Target, divalent cation tolerance protein CutA: MDVKLIVFTCSPDVADQITIQAAEHRLASQIYELPVGAHYLWSMPPRVASGVTLVMITRSDLSDELYEIILELCAPELAAIVSLPIEDVHKPYVKWMARYLAH

Starting nanobody, numbered sequentially: QVQLQESGGGLVQAGGSLRLSCAASGSTSGIRRTDWDRQAPGKQRELVATIARRGLILYADSVKGRFTISRDNAKNTVYLQMNSLKPEDTAVYYCNAVTRDSSGEWTRYWGQGTQVTVSS

Predicted complex (target, then binder):
Amino acid sequence: MDVKLIVFTCSPDVADQITIQAAEHRLASQIYELPVGAHYLWSMPPRVASGVTLVMITRSDLSDELYEIILELCAPELAAIVSLPIEDVHKPYVKWMARYLAH
Amino acid sequence: QVQLQESGGGLVQAGGSLRLSCAASGSTSGIRRTDWDRQAPGKQRELVATIARRGLILYADSVKGRFTISRDNAKNTVYLQMNSLKPEDTAVYYCNAVTRDSSGEWTRYWGQGTQVTVSS
Repeated sequence: MDVKLIVFTCSPDVADQITIQAAEHRLASQIYELPVGAHYLWSMPPRVASGVTLVMITRSDLSDELYEIILELCAPELAAIVSLPIEDVHKPYVKWMARYLAH
Repeated sequence: QVQLQESGGGLVQAGGSLRLSCAASGSTSGIRRTDWDRQAPGKQRELVATIARRGLILYADSVKGRFTISRDNAKNTVYLQMNSLKPEDTAVYYCNAVTRDSSGEWTRYWGQGTQVTVSS
């Protein structure tokens, strides 16, 4: 199973909606919410705001659907969505992911 | 490609109600999200409400429980029902649509705005 972390930062309200949609459609096996102070460097002047960083564990083939959900709420504004391949996953957790995640 | 026409603004007493309409024409099949924003004199424009094609709905904290966004797909129209209006709701209200074309490009289109004035 190819597994990714997906990381992006948004407002708390957007984070709540993305979490609801990801859970409803079984698109992520784990979602972490990290309260952050965010510096958005692409605006002039740079904007600083309280926000939430979502870190989501998912199967790689589900990441495009997560991107679509994020973009539907954030576009046309720039969304700094970053994905990282996961080298290794605890084997019992992989078994749970295989049962839970959307097919 | 998309044209938006707001209507329904006006003068209303505090505690009253108004319903704003945002009618879309042109290449409407690409609309993925419609937002209502507002801008009071001397203030920055702020998001009021969002309705996305996937059914996601968001409200600014200042309007939660008082405003309701809805959509009539047959009429290509998005509504903002504004109840329990306060003088601080006085602003120009803009609808805007976020579209995605067949090449995947995202674009935002703005209406011209409708004035809402809430007297005390």

All structures and binding effects below were predicted by a model, and none was measured in an experiment.

## Round 1: R54M/W106F

In the nanobody's CDR2, R54 lay against target I69 and E72, holding E72 through a salt bridge and a backbone hydrogen bond. W106 in CDR3 covered target L71, E72, A75 and P76. Replacing them with methionine and phenylalanine was predicted to diminish binding greatly. No reliable pose emerged, and the lost charge, the smaller ring or both may have been responsible.

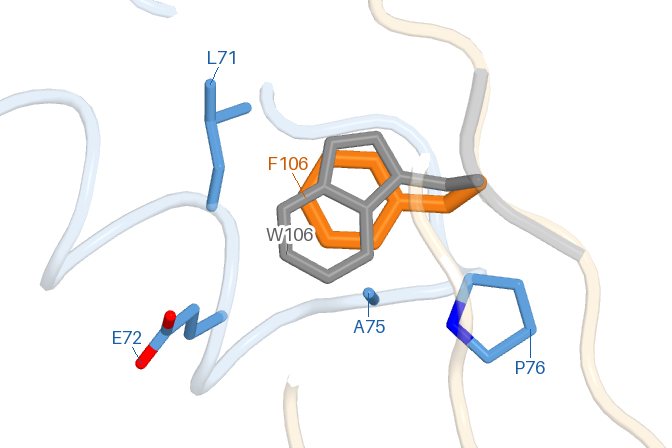
W106F beside target L71, E72, A75 and P76, with the old side chain gray, the new one orange and target residues blue. In every panel, a dashed line is a polar contact in that particular model; the discussion ignores those that don't recur across predictions.

## Round 2: R53K

Lysine replaced CDR2 residue R53, which only grazed target E72. The variant came out far behind in the prediction and had no dependable placement. That marginal contact did not explain so large a loss.

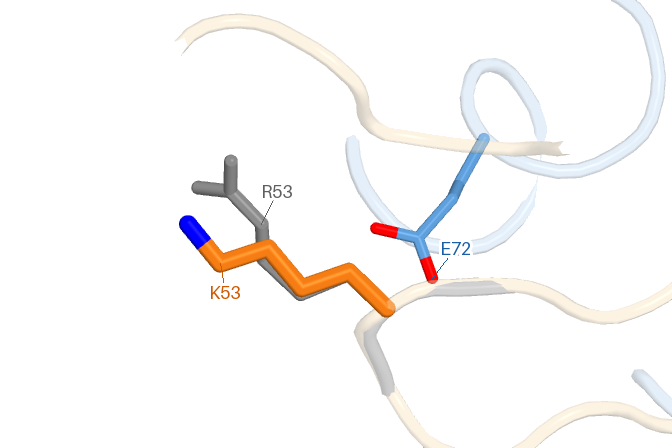
R53K overlaid on the parent's pose, near target E72.

## Round 3: L58I

L58 in CDR2, resting on target D13 and Q17, became isoleucine. This was expected to hurt badly. The model could not settle on a complex, perhaps because branching nearer the backbone fitted poorly in this parent.

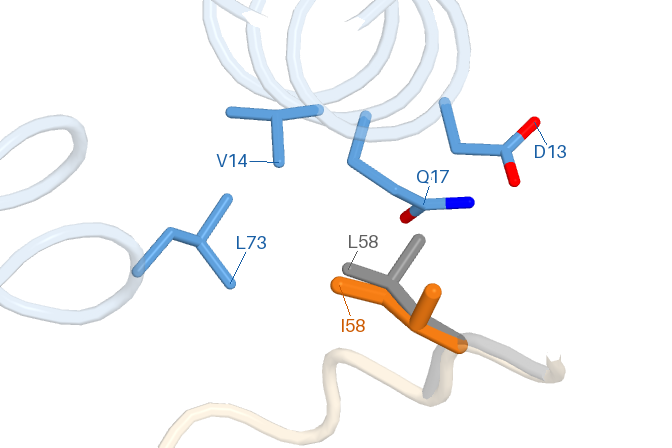
L58I overlaid on the parent's pose, with target D13, V14, Q17 and L73.

## Round 4: R100K

CDR3 residue R100, salt-bridged to target E68, became lysine. The edit was predicted to boost binding and was carried into the parent. K100 kept the bridge, while binder R32 gained one to target E72. The smaller charged group may have let the nanobody's basic residues arrange themselves better along this acidic helix.

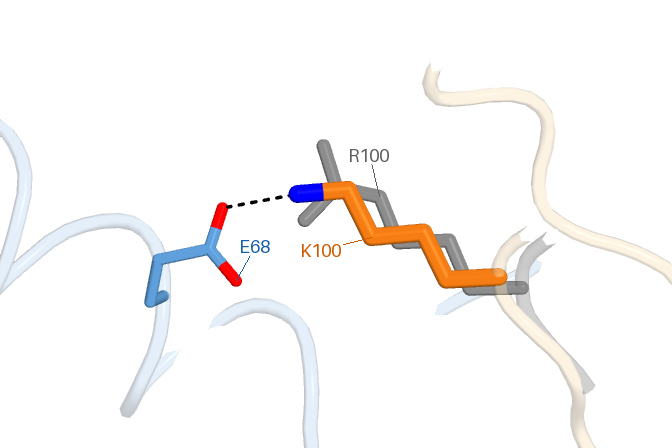
R100K beside target E68.

## Round 5: R54K/L58V

In the parent, binder R54 formed salt bridges with target E65 and E72, leaned on I69 and E72, and made a backbone hydrogen bond to E72. Binder L58 touched target D13 and Q17. With lysine and valine in their places, the nanobody was predicted to bind far more weakly. Its pose was uncertain. Charge was preserved, so reduced reach or altered shape at either position was a plausible cause.

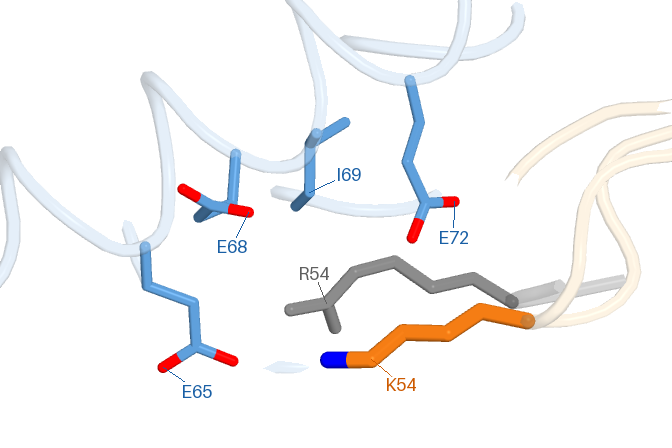
R54K overlaid on the parent's pose, with target E65, E68, I69 and E72.

## Round 6: L56Q/L58I

Two CDR2 leucines changed: L56, against target Q17, Q21 and L73, and L58, against target D13 and Q17. The pair came out far ahead in the prediction, and both edits were kept.

Q56 retained the same neighbors, and I58 additionally reached target V14. Binder R54 gained contact with target Q21 but lost its packing and backbone hydrogen bond with E72. An amide at 56 plausibly suited the two target glutamines, while V14 offered isoleucine a nonpolar partner. Since L58I alone had fared badly in round 3, its effect apparently depended on the surrounding sequence. Neither edit could be credited separately.

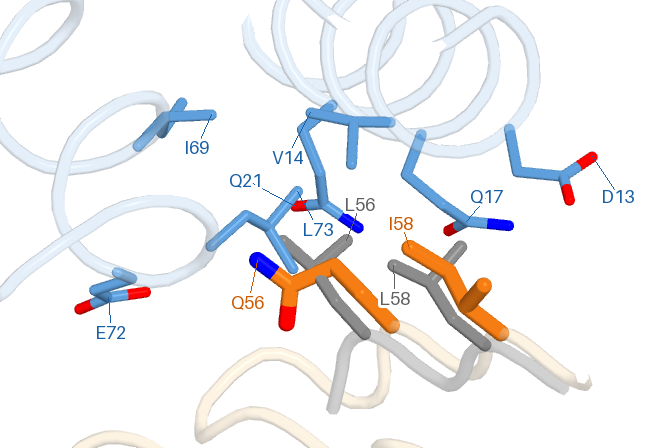
L56Q/L58I among target D13, V14, Q17, Q21 and L73.

## Round 7: R33F/I57V

R33 in CDR1 hydrogen-bonded to the backbone of target E72, L73 and A75 and rested on L73. I57 in CDR2 made a backbone hydrogen bond to target Q17. Phenylalanine and valine here were expected to reduce affinity sharply, and no trustworthy pose was found. Arginine probably capped exposed carbonyls at the end of the target helix, which phenylalanine could not do, although I57V may also have contributed.

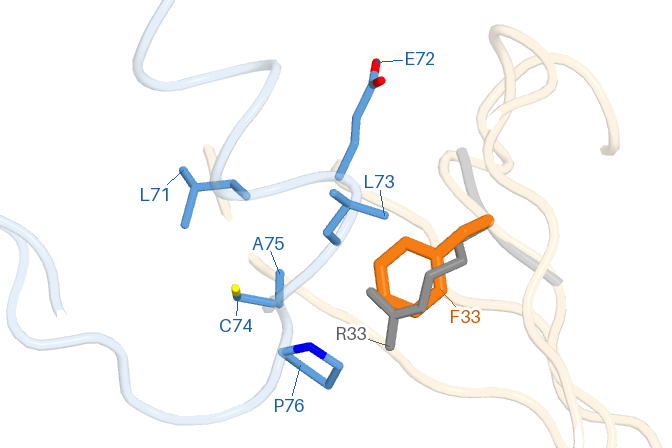
R33F overlaid on the parent's pose, along target L71 to P76.

## Round 8: R33G

Glycine removed the binder side chain that engaged the backbone of target E72, L73 and A75. The prediction put this variant far behind the parent, with no well-defined complex. As a single edit, it supported the inference that R33 anchored the nanobody at the helix end, though added loop flexibility could also have mattered.

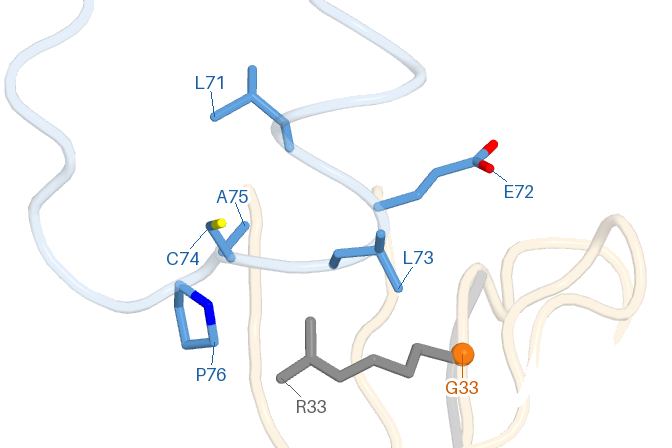
R33G overlaid on the parent's pose, along target L71 to P76.

## Round 9: R53I

Binder R53, by now salt-bridged to target E72, became isoleucine. This design was predicted to bind more tightly and became the parent. I53 sat against target E72, binder R54 regained its packing there, and binder R32 lost its bridge to that glutamate. With R54 already supplying a countercharge, E72 may have been better served by nonpolar contact along its side chain than by more arginines.

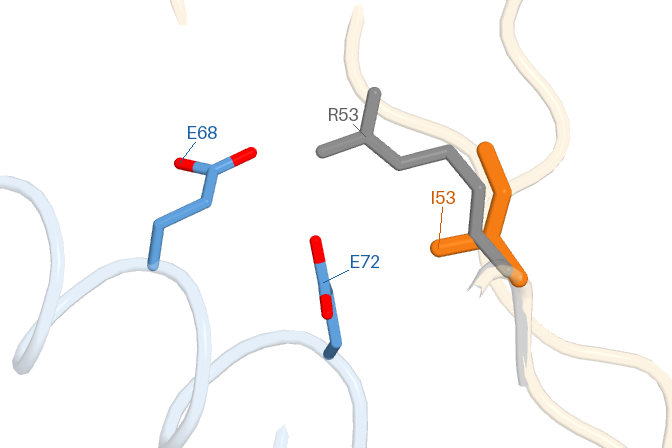
R53I beside target E68 and E72.

## Round 10: W106F

Binder W106, spanning target L71, E72, A75 and P76, became phenylalanine, this time alone. The edit was expected to hurt. F106 still met target L71, A75 and P76 but no longer reached E72, suggesting that the larger indole covered this patch better.

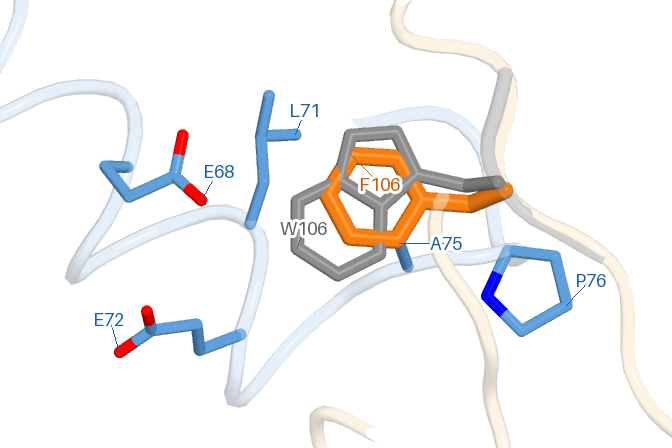
W106F with target E68, L71, E72, A75 and P76.

## Round 11: I58R

Arginine replaced binder I58, which nestled against target D13, V14 and Q17. Predicted affinity fell steeply, and the binding mode was unresolved. Despite the nearby aspartate, a long charged side chain probably suited this site less than a compact hydrophobic one.

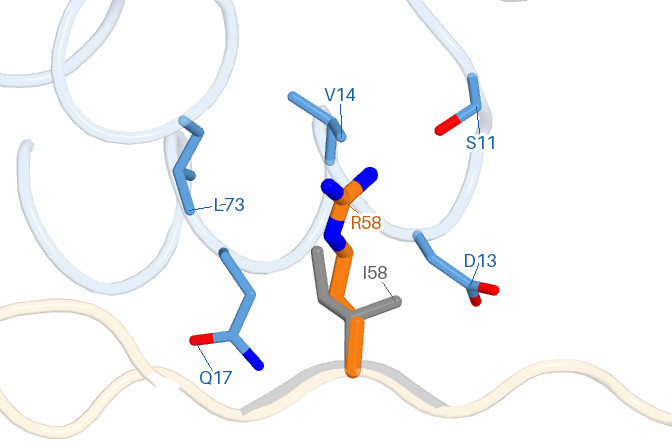
I58R overlaid on the parent's pose, near target D13, V14 and Q17.

## Round 12: Q56L/K100R

Two binder positions reverted: Q56, which touched target Q17, Q21 and L73, and K100, which lay against target E68 and formed a salt bridge with it. Together the reversions were predicted to diminish binding severely. No convincing pose remained. This agreed with rounds 4 and 6 but did not show how the loss was divided between the edits.

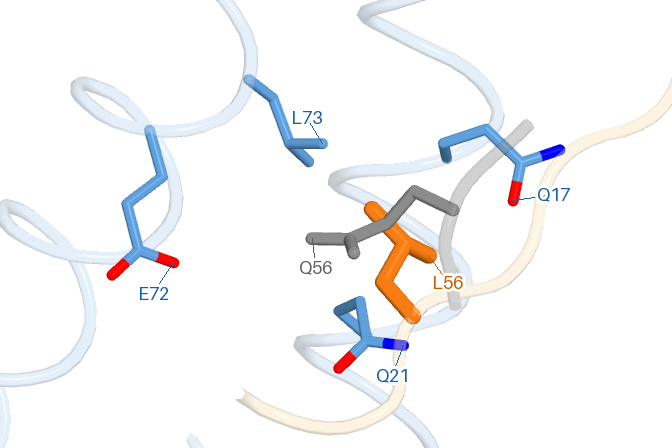
Q56L with target Q17, Q21, E72 and L73.

## Round 13: R32F/I58V

CDR1 residue R32 paired with target E68, while binder I58 contacted target D13, V14 and Q17. Changing them to phenylalanine and valine left the design far behind in the prediction. It could not be placed reliably, possibly owing to the missing salt bridge, thinner packing at 58 or both.

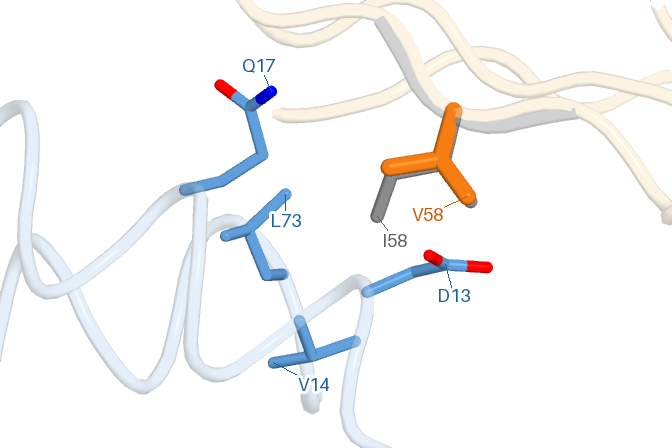
I58V overlaid on the parent's pose, with target D13, V14, Q17 and L73.

## Round 14: I53R/K100E

Binder I53, against target E72, returned to arginine, and binder K100, bridged to target E68, became glutamate. The combination was expected to reduce affinity greatly and gave no clear pose. Besides undoing round 9, it put a negative charge where the parent faced target E68, making repulsion a likely contributor.

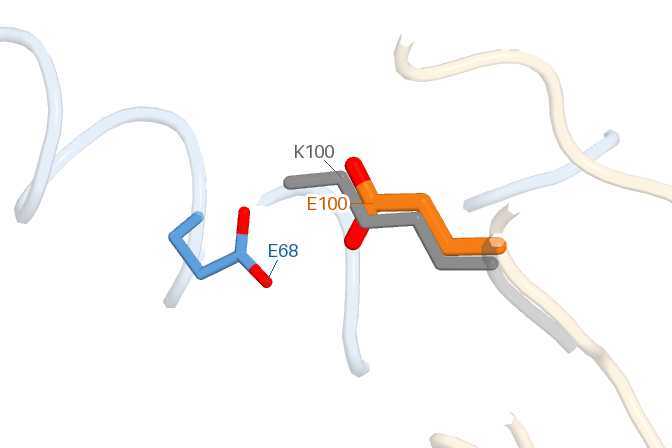
K100E overlaid on the parent's pose, beside target E68.

## Round 15: V98W

V98 in CDR3, seated on target A75 and P76, became tryptophan. The variant was predicted to bind much more weakly. W98 kept both contacts and added target E77, but binder R33 lost its hydrogen bond to the target A75 backbone. Binder R54 and K100 also stopped packing against target Q21 and E68, respectively. The bulky ring may have pushed the surrounding interface out of position.

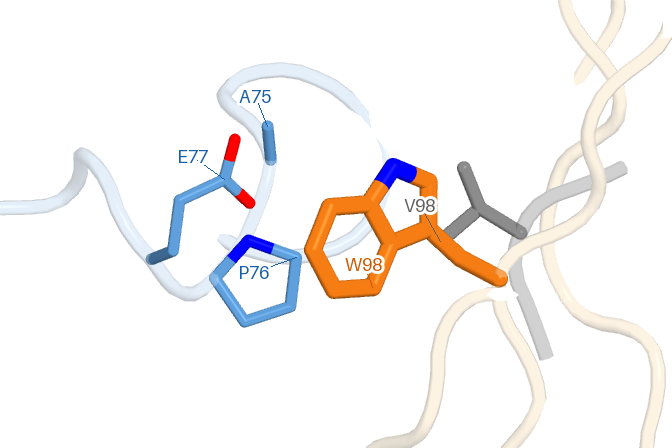
V98W beside target A75, P76 and E77.

## Round 16: R33K/R54S

Binder R33 held the backbone of target E72, L73 and A75, while binder R54 touched target Q21, I69 and E72 and formed a salt bridge with E72. Lysine and serine in their places were expected to hurt considerably, and the complex was poorly defined. Lysine probably could not reproduce arginine's spread of hydrogen bonds, and serine lacked reach and charge, but their effects were not separated.

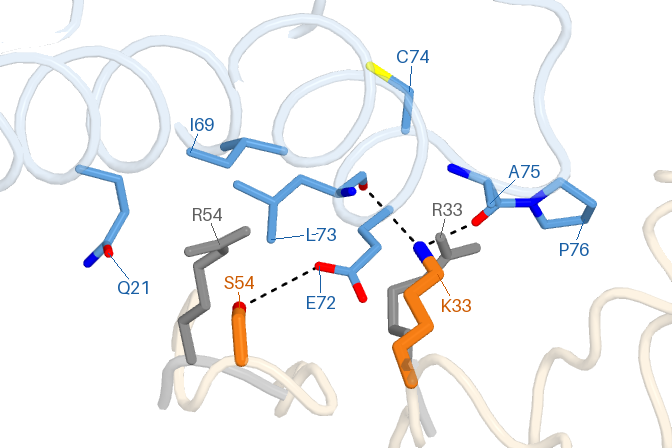
R33K/R54S with target Q21, I69 and E72 to P76.

## Final design

The best design came from round 9. It carried R53I/L56Q/L58I/R100K and came out far ahead of the starting nanobody in the prediction, with a confidently modelled interface.

Final sequence: QVQLQESGGGLVQAGGSLRLSCAASGSTSGIRRTDWDRQAPGKQRELVATIAIRGQIIYADSVKGRFTISRDNAKNTVYLQMNSLKPEDTAVYYCNAVTKDSSGEWTRYWGQGTQVTVSS

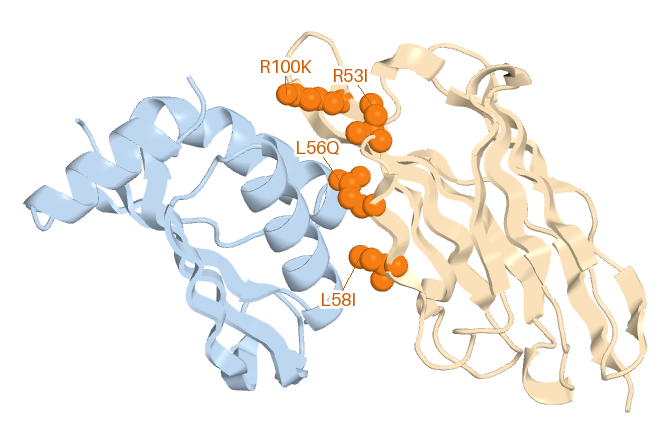
The final complex, with the target pale blue, the binder pale orange and side chains that differ from the start as orange spheres.

## What the predictions favored

Along the target's acidic helix, the predictions favored positive binder residues: R32 and K100 at target E68, and R54 at target E72, with nonpolar I53 alongside. At the helix end they favored binder R33 for hydrogen bonds to the target backbone, with small V98 and broad W106 over target A75 and P76. Against target D13 to Q21, they preferred polar Q56 and hydrophobic I58 together. Binder K64 and R108 formed salt bridges with target D13 and E77, respectively, but were never varied.

The predictions argued against removing the side chain at binder position 33, lysine at 53, arginine at 58, tryptophan at 98 and a smaller ring at 106. Replacing R32 or R54, or making 100 acidic, also fared badly, though only paired edits tested these. Even conservative swaps could be costly, and isoleucine at 58 was favored only in designs that also carried Q56 and K100.